The target was an ABM domain-containing protein from Microbulbifer. Its site ran along a helix, through a short loop and into a strand, with a second loop at the edge.

Target sequence: MIYVLIEREIAPDMQSNYEQAARKLLNHAYRTVGFIEGQTYTAKENPLRRFTLSKWQSDLHWEHWYTSEERRGQMALLKPMLKEDERITILEAASE

Starting antibody Fv: VH: EVQLVESGGGLVQPGKSLKLSCEASGFDFEYSFMHWVRQAPGRGLESVAYINYNGSRTKYADAVKGRFTVSRDNAKNLLFLQMNILKSEDTAMYYCAREPNFKMYWGQGTMVTVSS VL: DIQMTQSPSSLPASLGDRVTINCQASQDNGYMLNWYQQKPGKAPKLLIYYADNLEDGVPSRFSGSGSGRDSSFTISSLESEDIGSYYCQQFDQNSDTFGPGTKLEIK

Computed backbone of the complex, before any changes:
Amino acid sequence: MIYVLIEREIAPDMQSNYEQAARKLLNHAYRTVGFIEGQTYTAKENPLRRFTLSKWQSDLHWEHWYTSEERRGQMALLKPMLKEDERITILEAASE
Amino acid sequence: EVQLVESGGGLVQPGKSLKLSCEASGFDFEYSFMHWVRQAPGRGLESVAYINYNGSRTKYADAVKGRFTVSRDNAKNLLFLQMNILKSEDTAMYYCAREPNFKMYWGQGTMVTVSS
Amino acid sequence: DIQMTQSPSSLPASLGDRVTINCQASQDNGYMLNWYQQKPGKAPKLLIYYADNLEDGVPSRFSGSGSGRDSSFTISSLESEDIGSYYCQQFDQNSDTFGPGTKLEIK
Repeated sequence: MIYVLIEREIAPDMQSNYEQAARKLLNHAYRTVGFIEGQTYTAKENPLRRFTLSKWQSDLHWEHWYTSEERRGQMALLKPMLKEDERITILEAASE
Repeated sequence: EVQLVESGGGLVQPGKSLKLSCEASGFDFEYSFMHWVRQAPGRGLESVAYINYNGSRTKYADAVKGRFTVSRDNAKNLLFLQMNILKSEDTAMYYCAREPNFKMYWGQGTMVTVSS
Repeated sequence: DIQMTQSPSSLPASLGDRVTINCQASQDNGYMLNWYQQKPGKAPKLLIYYADNLEDGVPSRFSGSGSGRDSSFTISSLESEDIGSYYCQQFDQNSDTFGPGTKLEIK
């Protein structure tokens, strides 16, 4: 089990468009083998900053999804709505 | 050949329980996303329950939440629907369905009749 | 939650007619709109997937068009075996939603 943190900042005036495109992207992820669960958050200080924490069965499942045609197609719609490229951090359980 | 065969339907009294089964063959069941969909006589299709490929995620229609439980046994290629506290409104044909690539393919259904 | 409507709810038609059924969704989920035929006493059968793709083995008189929030389903020349109900469907994150259905009858 691994976790993937995705950070994005929405470009000005793109919030409604982003939310629509992001929902489509999540629909694909929810129907991907290896996807377990996910939750999306906003930063309290800046509602244009979005965070998705997802749980995946393995690194290999995440990598297959990340490089898939399905994700690439959905990201092409979403990328113009971002101030900058998304930041992705792969996480695993800490020993503490 | 792909097959979905539902069983376990029948006549049952209100407040009782019933467990439906769906036997899958001809595809990789352990990688499949599965659904229960019902249809009351003369009515439209209603999504009842969803379960992801390994059972870690489930979702229920509001009308059955807390009363119905979807589960799967990937070693035996079986999908289940445990229906508790049955109501007359639950009377319907219950279909097992698989969802490859955002498409839905259906079994033939099993009839559940809840009547006093 | 996605809400789906279909029009008409009932459609009497004559053999050979061109028949069109419309589906509207409360939200745009893109290409994940499908059409199903349910003949009397039978399980639903997939006809059209991703709005406009014909499922293998389905006659070419069936077609779909549109996208997002507005889609249509067409039978170019109605045949007697086309009697039944037709449903549109979209997927959401953890579920799916069906339209209320259109009952197609030969008059």

No binder was made or assayed; all structures and outcomes were computed. Numbering is sequential along each chain, and binder residues are marked VH or VL, while unmarked residues belong to the target. In the starting model, Arg31 formed a salt bridge with VH Glu99 amid VH Phe33, VH Tyr50 and VH Phe102. The VL loops lay along the helix, and VH Tyr53 reached the strand. This design served as the current lead until displaced.

The first trial combined VH F33W and F102L with VL F91I and Q93F, and was predicted to be highly detrimental to binding. The two VH phenylalanines had flanked Arg31, VL Gln93 had rested against Leu26 and Tyr30, and VL Phe91 had only grazed the helix. The variant could not be placed reliably on the target, and no single replacement could be blamed.

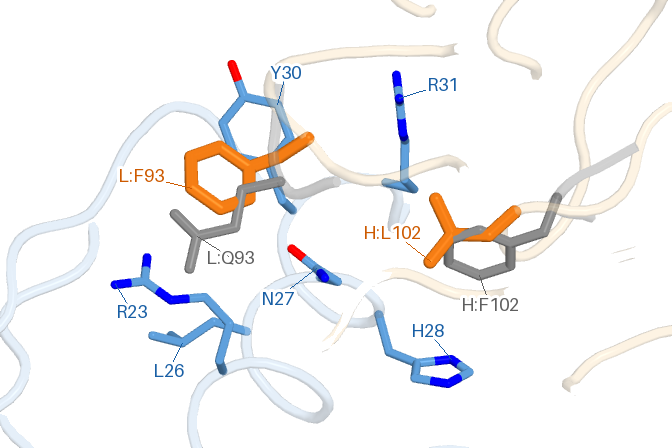
VL Q93F and VH F102L are shown near Leu26, His28, Tyr30 and Arg31, with old side chains gray, new ones orange and target residues blue. In every panel, a dashed line is a polar contact in that particular model; a bond that most other predictions lack is treated as absent in the text.

The form carrying VH N54Y and R57K performed far worse than the current lead in the prediction. VH Asn54 had sat at the fringe of Ile36 and Gln57, while VH Arg57 had lain against Tyr30 and Glu37. No dependable binding geometry emerged to show whether the added ring or the lost guanidinium group mattered more.

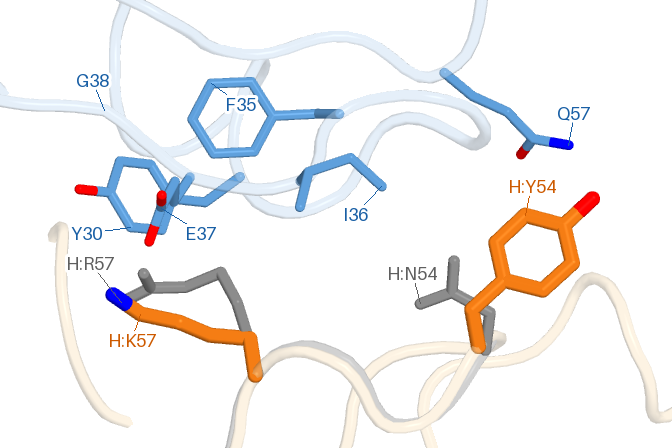
VH R57K and N54Y are overlaid on the earlier pose near Tyr30, Ile36, Glu37 and Gln57.

The binder bearing VH N54D alone was predicted to engage the target much less tightly than the current lead. Aspartate kept the size of asparagine but added a negative charge and removed a hydrogen-bond donor. The pose became uncertain, which the faint original contacts with Ile36 and Gln57 did not explain.

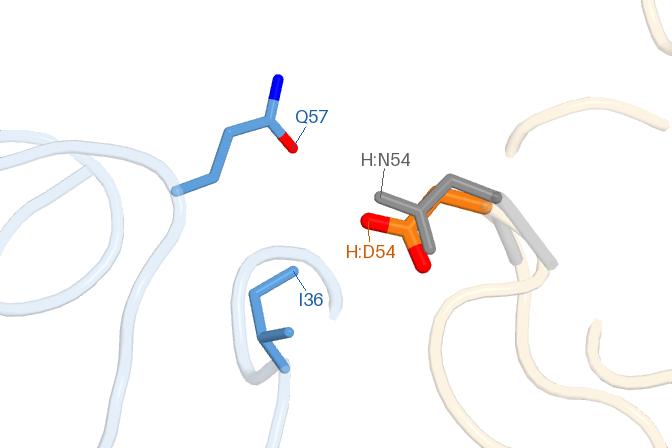
VH N54D is overlaid on the earlier pose beside Ile36 and Gln57.

If tested, VH S56I with VL N29S was expected to come out far behind the current lead. The small VH Ser56 had fitted against Ile36, and VL Asn29 had brushed Arg23, Lys24 and Asn27. Isoleucine may have crowded the strand, but the paired replacements and an unresolved pose left that a guess.

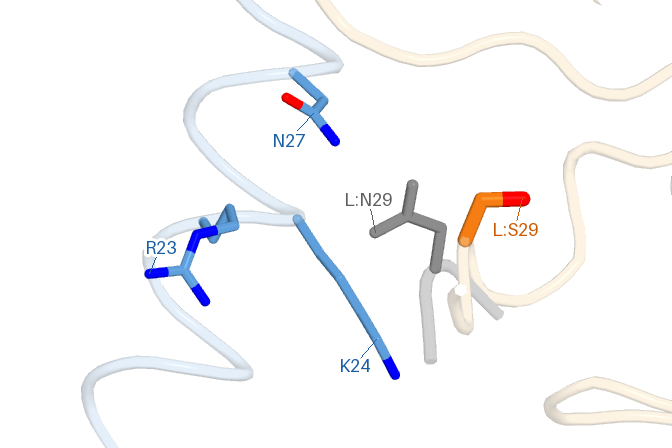
VL N29S is shown with Arg23, Lys24 and Asn27.

The next trial altered the binder by VH R57K and VL M32I, D92T and S95A, and its modelled grip loosened. The binder adopted a different pose. VH Lys57 paired with Asp59 and Glu63, away from Tyr30 and Glu37, and VL Ile32 met Val33 where methionine had met Asn27 and His28. The backbone hydrogen bonds from VL positions 92 and 95 to Arg31 disappeared. The new salt bridges apparently did not compensate for leaving the original arrangement.

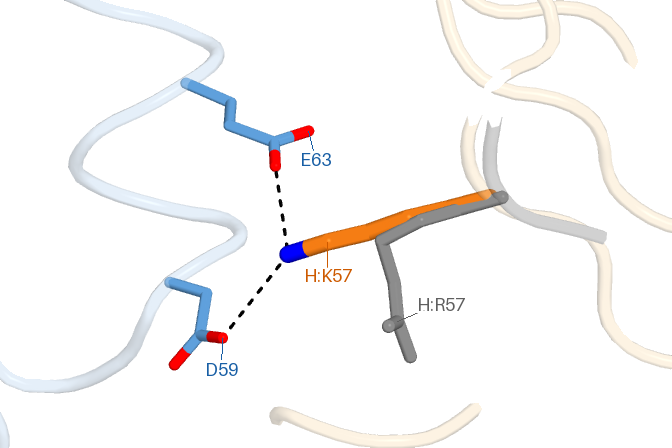
VH R57K is shown near Asp59 and Glu63, with the old binder overlaid on the new pose.

For predicted binding, VH F33A, R57Q and F102E together with VL D92S were strongly detrimental. These replacements stripped aromatic rings from around Arg31 and changed the side chain lying against Tyr30 and Glu37. Loss of nonpolar cover over the helix was a plausible cause, though no reliable pose was available to confirm it.

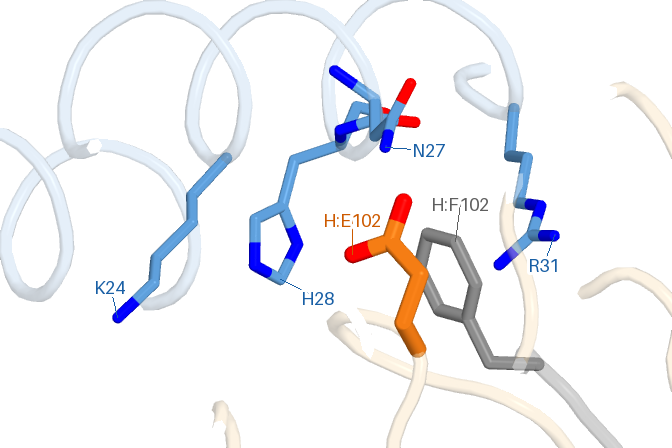
VH F102E is shown with Lys24, Asn27, His28 and Arg31.

The form with VH N54Y and VL Q27Y was computed to perform far worse than the current lead. VL Gln27 had packed against Arg23 and hydrogen-bonded to it, whereas neither new tyrosine could be located with confidence. Every variant replacing VH Asn54 had fared badly, suggesting a role in loop shape beyond its marginal target contacts.

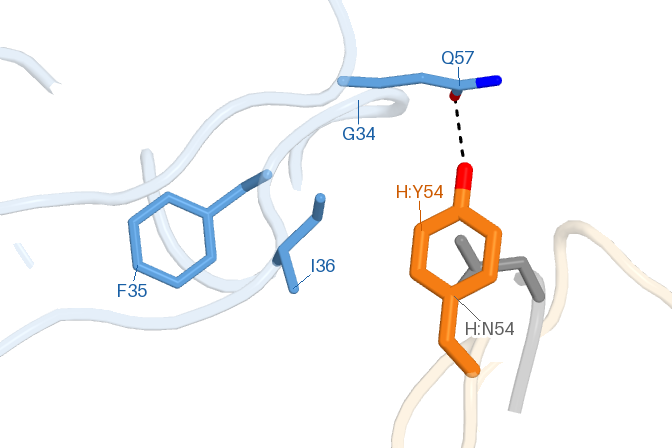
VH N54Y is shown with Gly34, Phe35, Ile36 and Gln57.

With VH Y53M and VL D28N, the binder was modelled as engaging the target far less tightly than the current lead. VH Tyr53 had covered Val33, Gly34 and Ile36 while hydrogen-bonding to Gln57 and the Gly34 backbone, and VL Asp28 had touched Gln20. Methionine offered neither a ring nor a hydroxyl, which may explain why no clear pose remained, although its effect was not isolated.

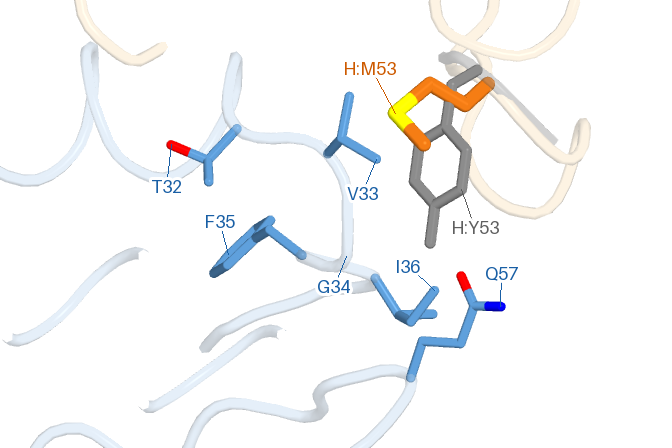
VH Y53M is overlaid on the earlier pose near Val33, Gly34, Ile36 and Gln57.

VL N94K was expected to fall behind the current lead if tested. The asparagine had rested on Tyr30, and with lysine the binder's placement became uncertain. A long, positive side chain may have been unwelcome beside a helix already carrying Arg23, Lys24 and Arg31.

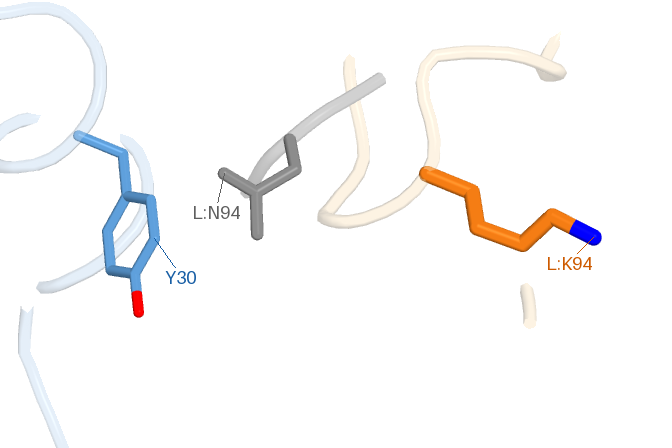
VL N94K is overlaid on the earlier pose beside Tyr30.

The replacement VL Q93D greatly loosened the predicted grip. Glutamine had lain across Leu26 and Tyr30 while its backbone hydrogen-bonded to Asn27 and Arg31. The variant had no trustworthy pose; aspartate was probably too short for that largely nonpolar patch and costly to remove from water.

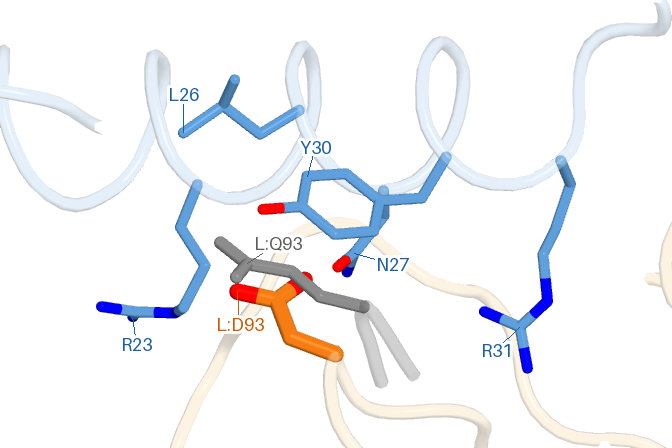
VL Q93D is overlaid on the earlier pose near Leu26, Asn27, Tyr30 and Arg31.

A trial of VH F102L with VL G30F, M32E and Q93L was predicted to benefit binding. VL Leu93 kept the backbone hydrogen bonds and spread its packing across Arg23, Leu26, Asn27 and Tyr30. VL Glu32 exchanged methionine's packing for a hydrogen bond to His28. VH Leu102 stayed against His28 and Arg31 but left Asn27, and VL Phe30 made no lasting contact.

Elsewhere, VH Tyr50 lost its packing on Arg31, VH Arg57 its packing on Tyr30, and VL Gln27 its hydrogen bond to Arg23. A nonpolar partner for Leu26 and Tyr30 and an acidic one for the basic helix plausibly outweighed those losses, but the credit could not be divided. All four replacements were carried forward in the current lead.

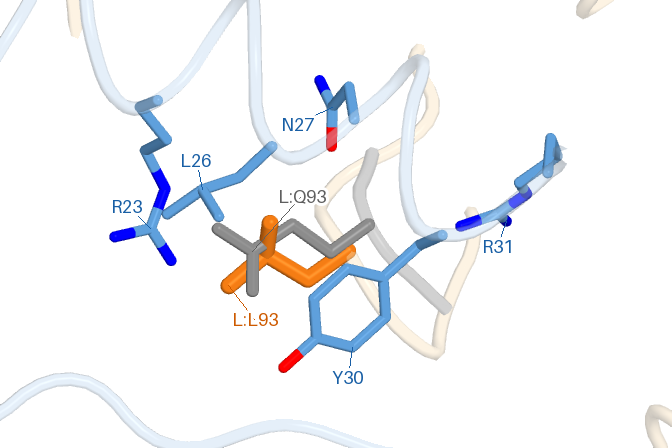
VL Q93L is shown with Arg23, Leu26, Asn27, Tyr30 and Arg31.

The VL E32D form performed worse than the current lead in the model. Aspartate still hydrogen-bonded to His28 and also packed against it, and VL Gln27 regained its bond to Arg23. However, VH Lys59 came close to the like-charged Arg31, and VH Arg57 lost hydrogen bonds to the Tyr30 and Ile36 backbones. Reaching His28 with a shorter side chain may have drawn the binder into a poorer position.

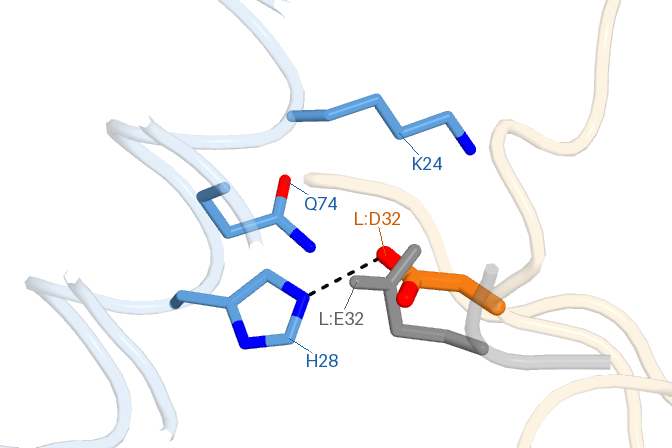
VL E32D is shown near Lys24, His28 and Gln74, with the old binder overlaid on the new pose.

The binder bearing VH Y53H was predicted to hold the target much less tightly than the current lead. Histidine preserved the hydrogen bonds to Gly34 and Gln57 and the packing on Val33 and Gly34, but no longer packed against Ile36 or Gln57. Although VH Tyr50 returned to Arg31, this single replacement suggested that hydrogen bonding was insufficient without the reach of the larger ring.

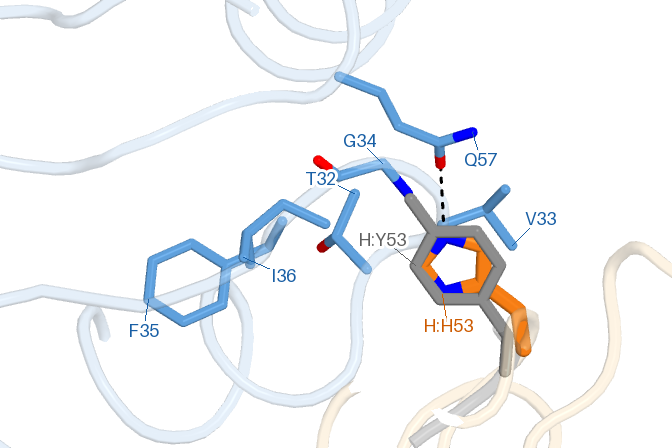
VH Y53H is shown with Val33, Gly34, Ile36 and Gln57.

If tested, VH Y31E with R57K was expected to come out ahead of the current lead. VH Glu31 lay against Val33, as tyrosine had. VH Lys57 gave up arginine's contact with Phe35 and its hydrogen bonds to the target backbone, forming a salt bridge with Glu37 instead. VH Tyr50 regained Arg31, and packing on Asn27 passed from VL Leu93 to VH Leu102. Either replacement might have driven the gain, and VH R57K had earlier appeared in losing combinations. Both entered the current lead.

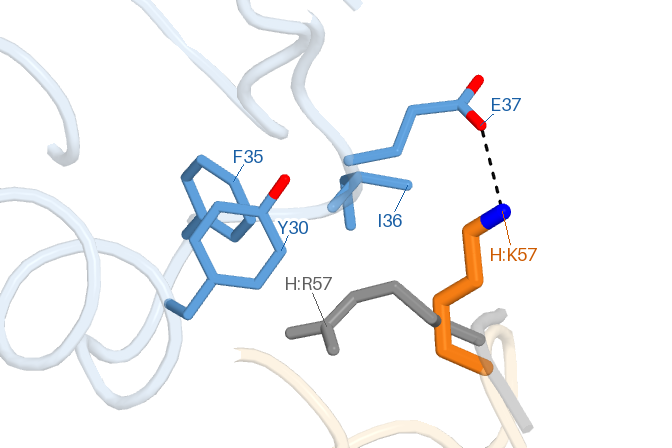
VH R57K is shown with Tyr30, Phe35, Ile36 and Glu37.

The binder was then altered by VH F33W, which weakened its computed grip. Phenylalanine had spanned Arg31, Thr32 and Val33, whereas tryptophan lay on Tyr30 and Arg31. VH Asn101 and VL Tyr50 picked up Glu70, but VH Tyr50 left Arg31, VH Tyr53 stopped packing on Gly34, and the Glu37 salt bridge broke. The bulkier ring seemed to shift the binder off the short loop.

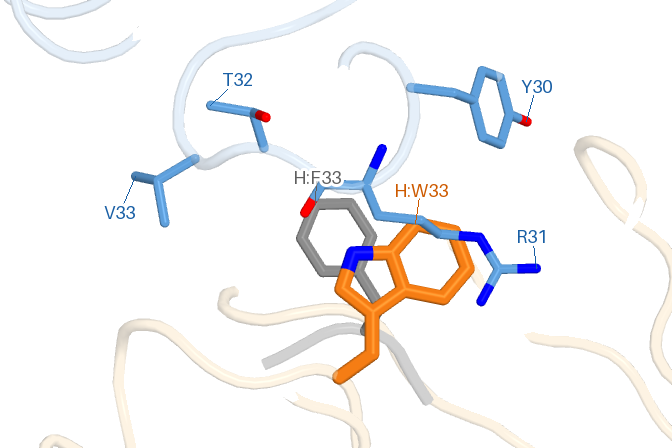
VH F33W is shown with Tyr30, Arg31, Thr32 and Val33.

As far as predicted binding went, VH F33Y with VL L93I was detrimental. VH Tyr33 retained only Arg31, and the surrounding VH contacts changed much as they had with tryptophan, hinting at little spare room. VL Ile93 touched Asn27 and Tyr30 but lost Leu26 and the backbone hydrogen bonds to Asn27 and Arg31. Branching close to the backbone may have interfered, though the two effects could not be separated.

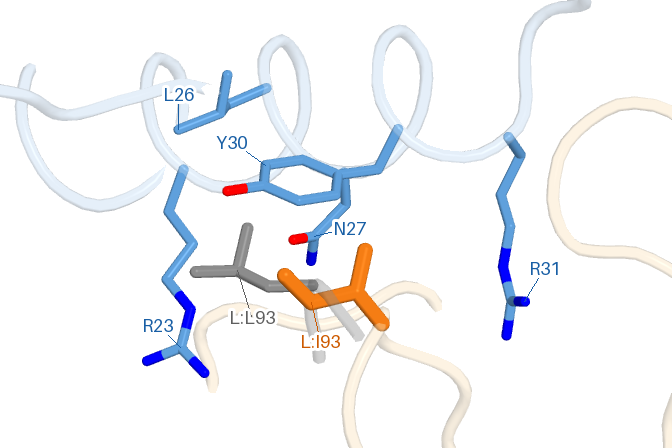
VL L93I is shown with Leu26, Asn27, Tyr30 and Arg31.

The VH K57V form was predicted to perform better than the current lead, and took its place. Lysine's packing and salt bridge with Glu37 vanished, and valine only skimmed Ile36, so the contacts did not explain the gain. An exposed salt bridge may have been worth little, or a compact, uncharged residue may have suited the binder's loop better.

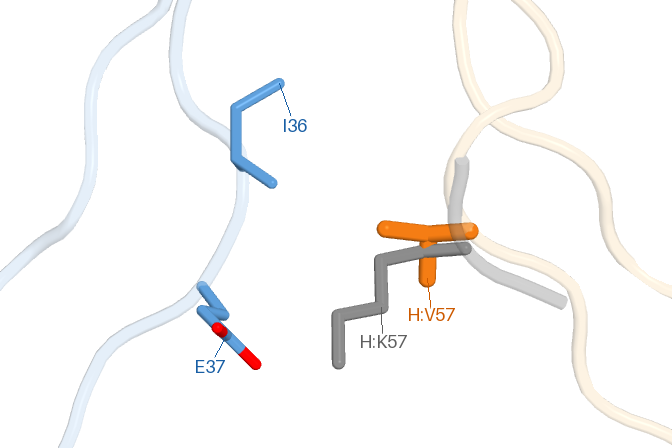
VH K57V is shown with Ile36 and Glu37.

The binder bearing VH Y53H and N101L was computed to engage the target far less tightly than the current lead. Histidine again kept the hydrogen bonds but lost Ile36. VH Leu101 made only a glancing contact with Glu70, where asparagine had made no steady contact at all. The result agreed with that of VH Y53H alone.

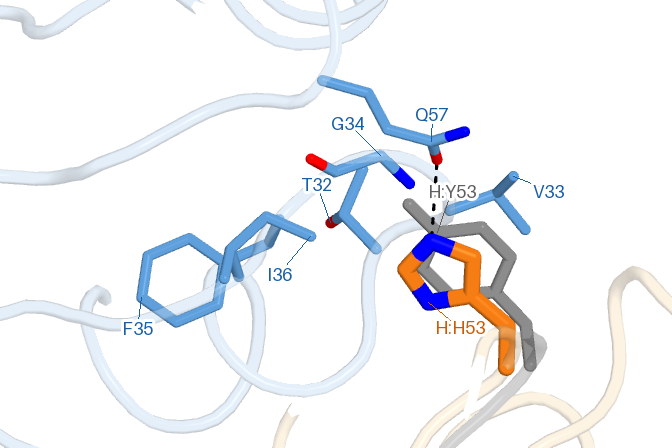
VH Y53H is shown beside Val33, Gly34, Ile36 and Gln57.

The best design overall came from the VH K57V trial and differed from the start by VH Y31E, R57V and F102L and VL G30F, M32E and Q93L. It was predicted to bind far better than the starting design, with a confidently modelled interface.

Final design: VH: EVQLVESGGGLVQPGKSLKLSCEASGFDFEESFMHWVRQAPGRGLESVAYINYNGSVTKYADAVKGRFTVSRDNAKNLLFLQMNILKSEDTAMYYCAREPNLKMYWGQGTMVTVSS VL: DIQMTQSPSSLPASLGDRVTINCQASQDNFYELNWYQQKPGKAPKLLIYYADNLEDGVPSRFSGSGSGRDSSFTISSLESEDIGSYYCQQFDLNSDTFGPGTKLEIK

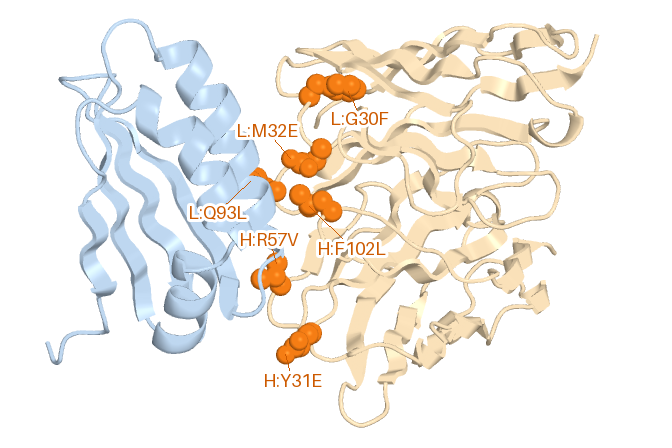
The whole final complex is shown with the target pale blue, the binder pale orange and side chains that differ from the start as orange spheres.

The predictions favored a binder that enclosed Arg31, with an acid at VH 99, packing from VH Phe33, VH Tyr50 and VH Leu102, and a backbone hydrogen bond from VL 93. They favored phenylalanine at VH 33 to span the short loop, and tyrosine at VH 53 to combine hydrogen bonds with cover over Ile36. Along the helix, the preferred combination put VL Leu93 against Leu26 and Tyr30, VL Glu32 against Lys24 and His28, and VL Asp92 in a salt bridge with Arg23. At VH 57, valine was preferred to a lysine paired with Glu37.

They disfavored larger rings at VH 33, histidine at VH 53, replacement of VH Asn54, short acids at VL 32 or VL 93, and lysine at VL 94. Overall, they rewarded a close fit from the helix through to Ile36 more consistently than extra salt bridges at the rim.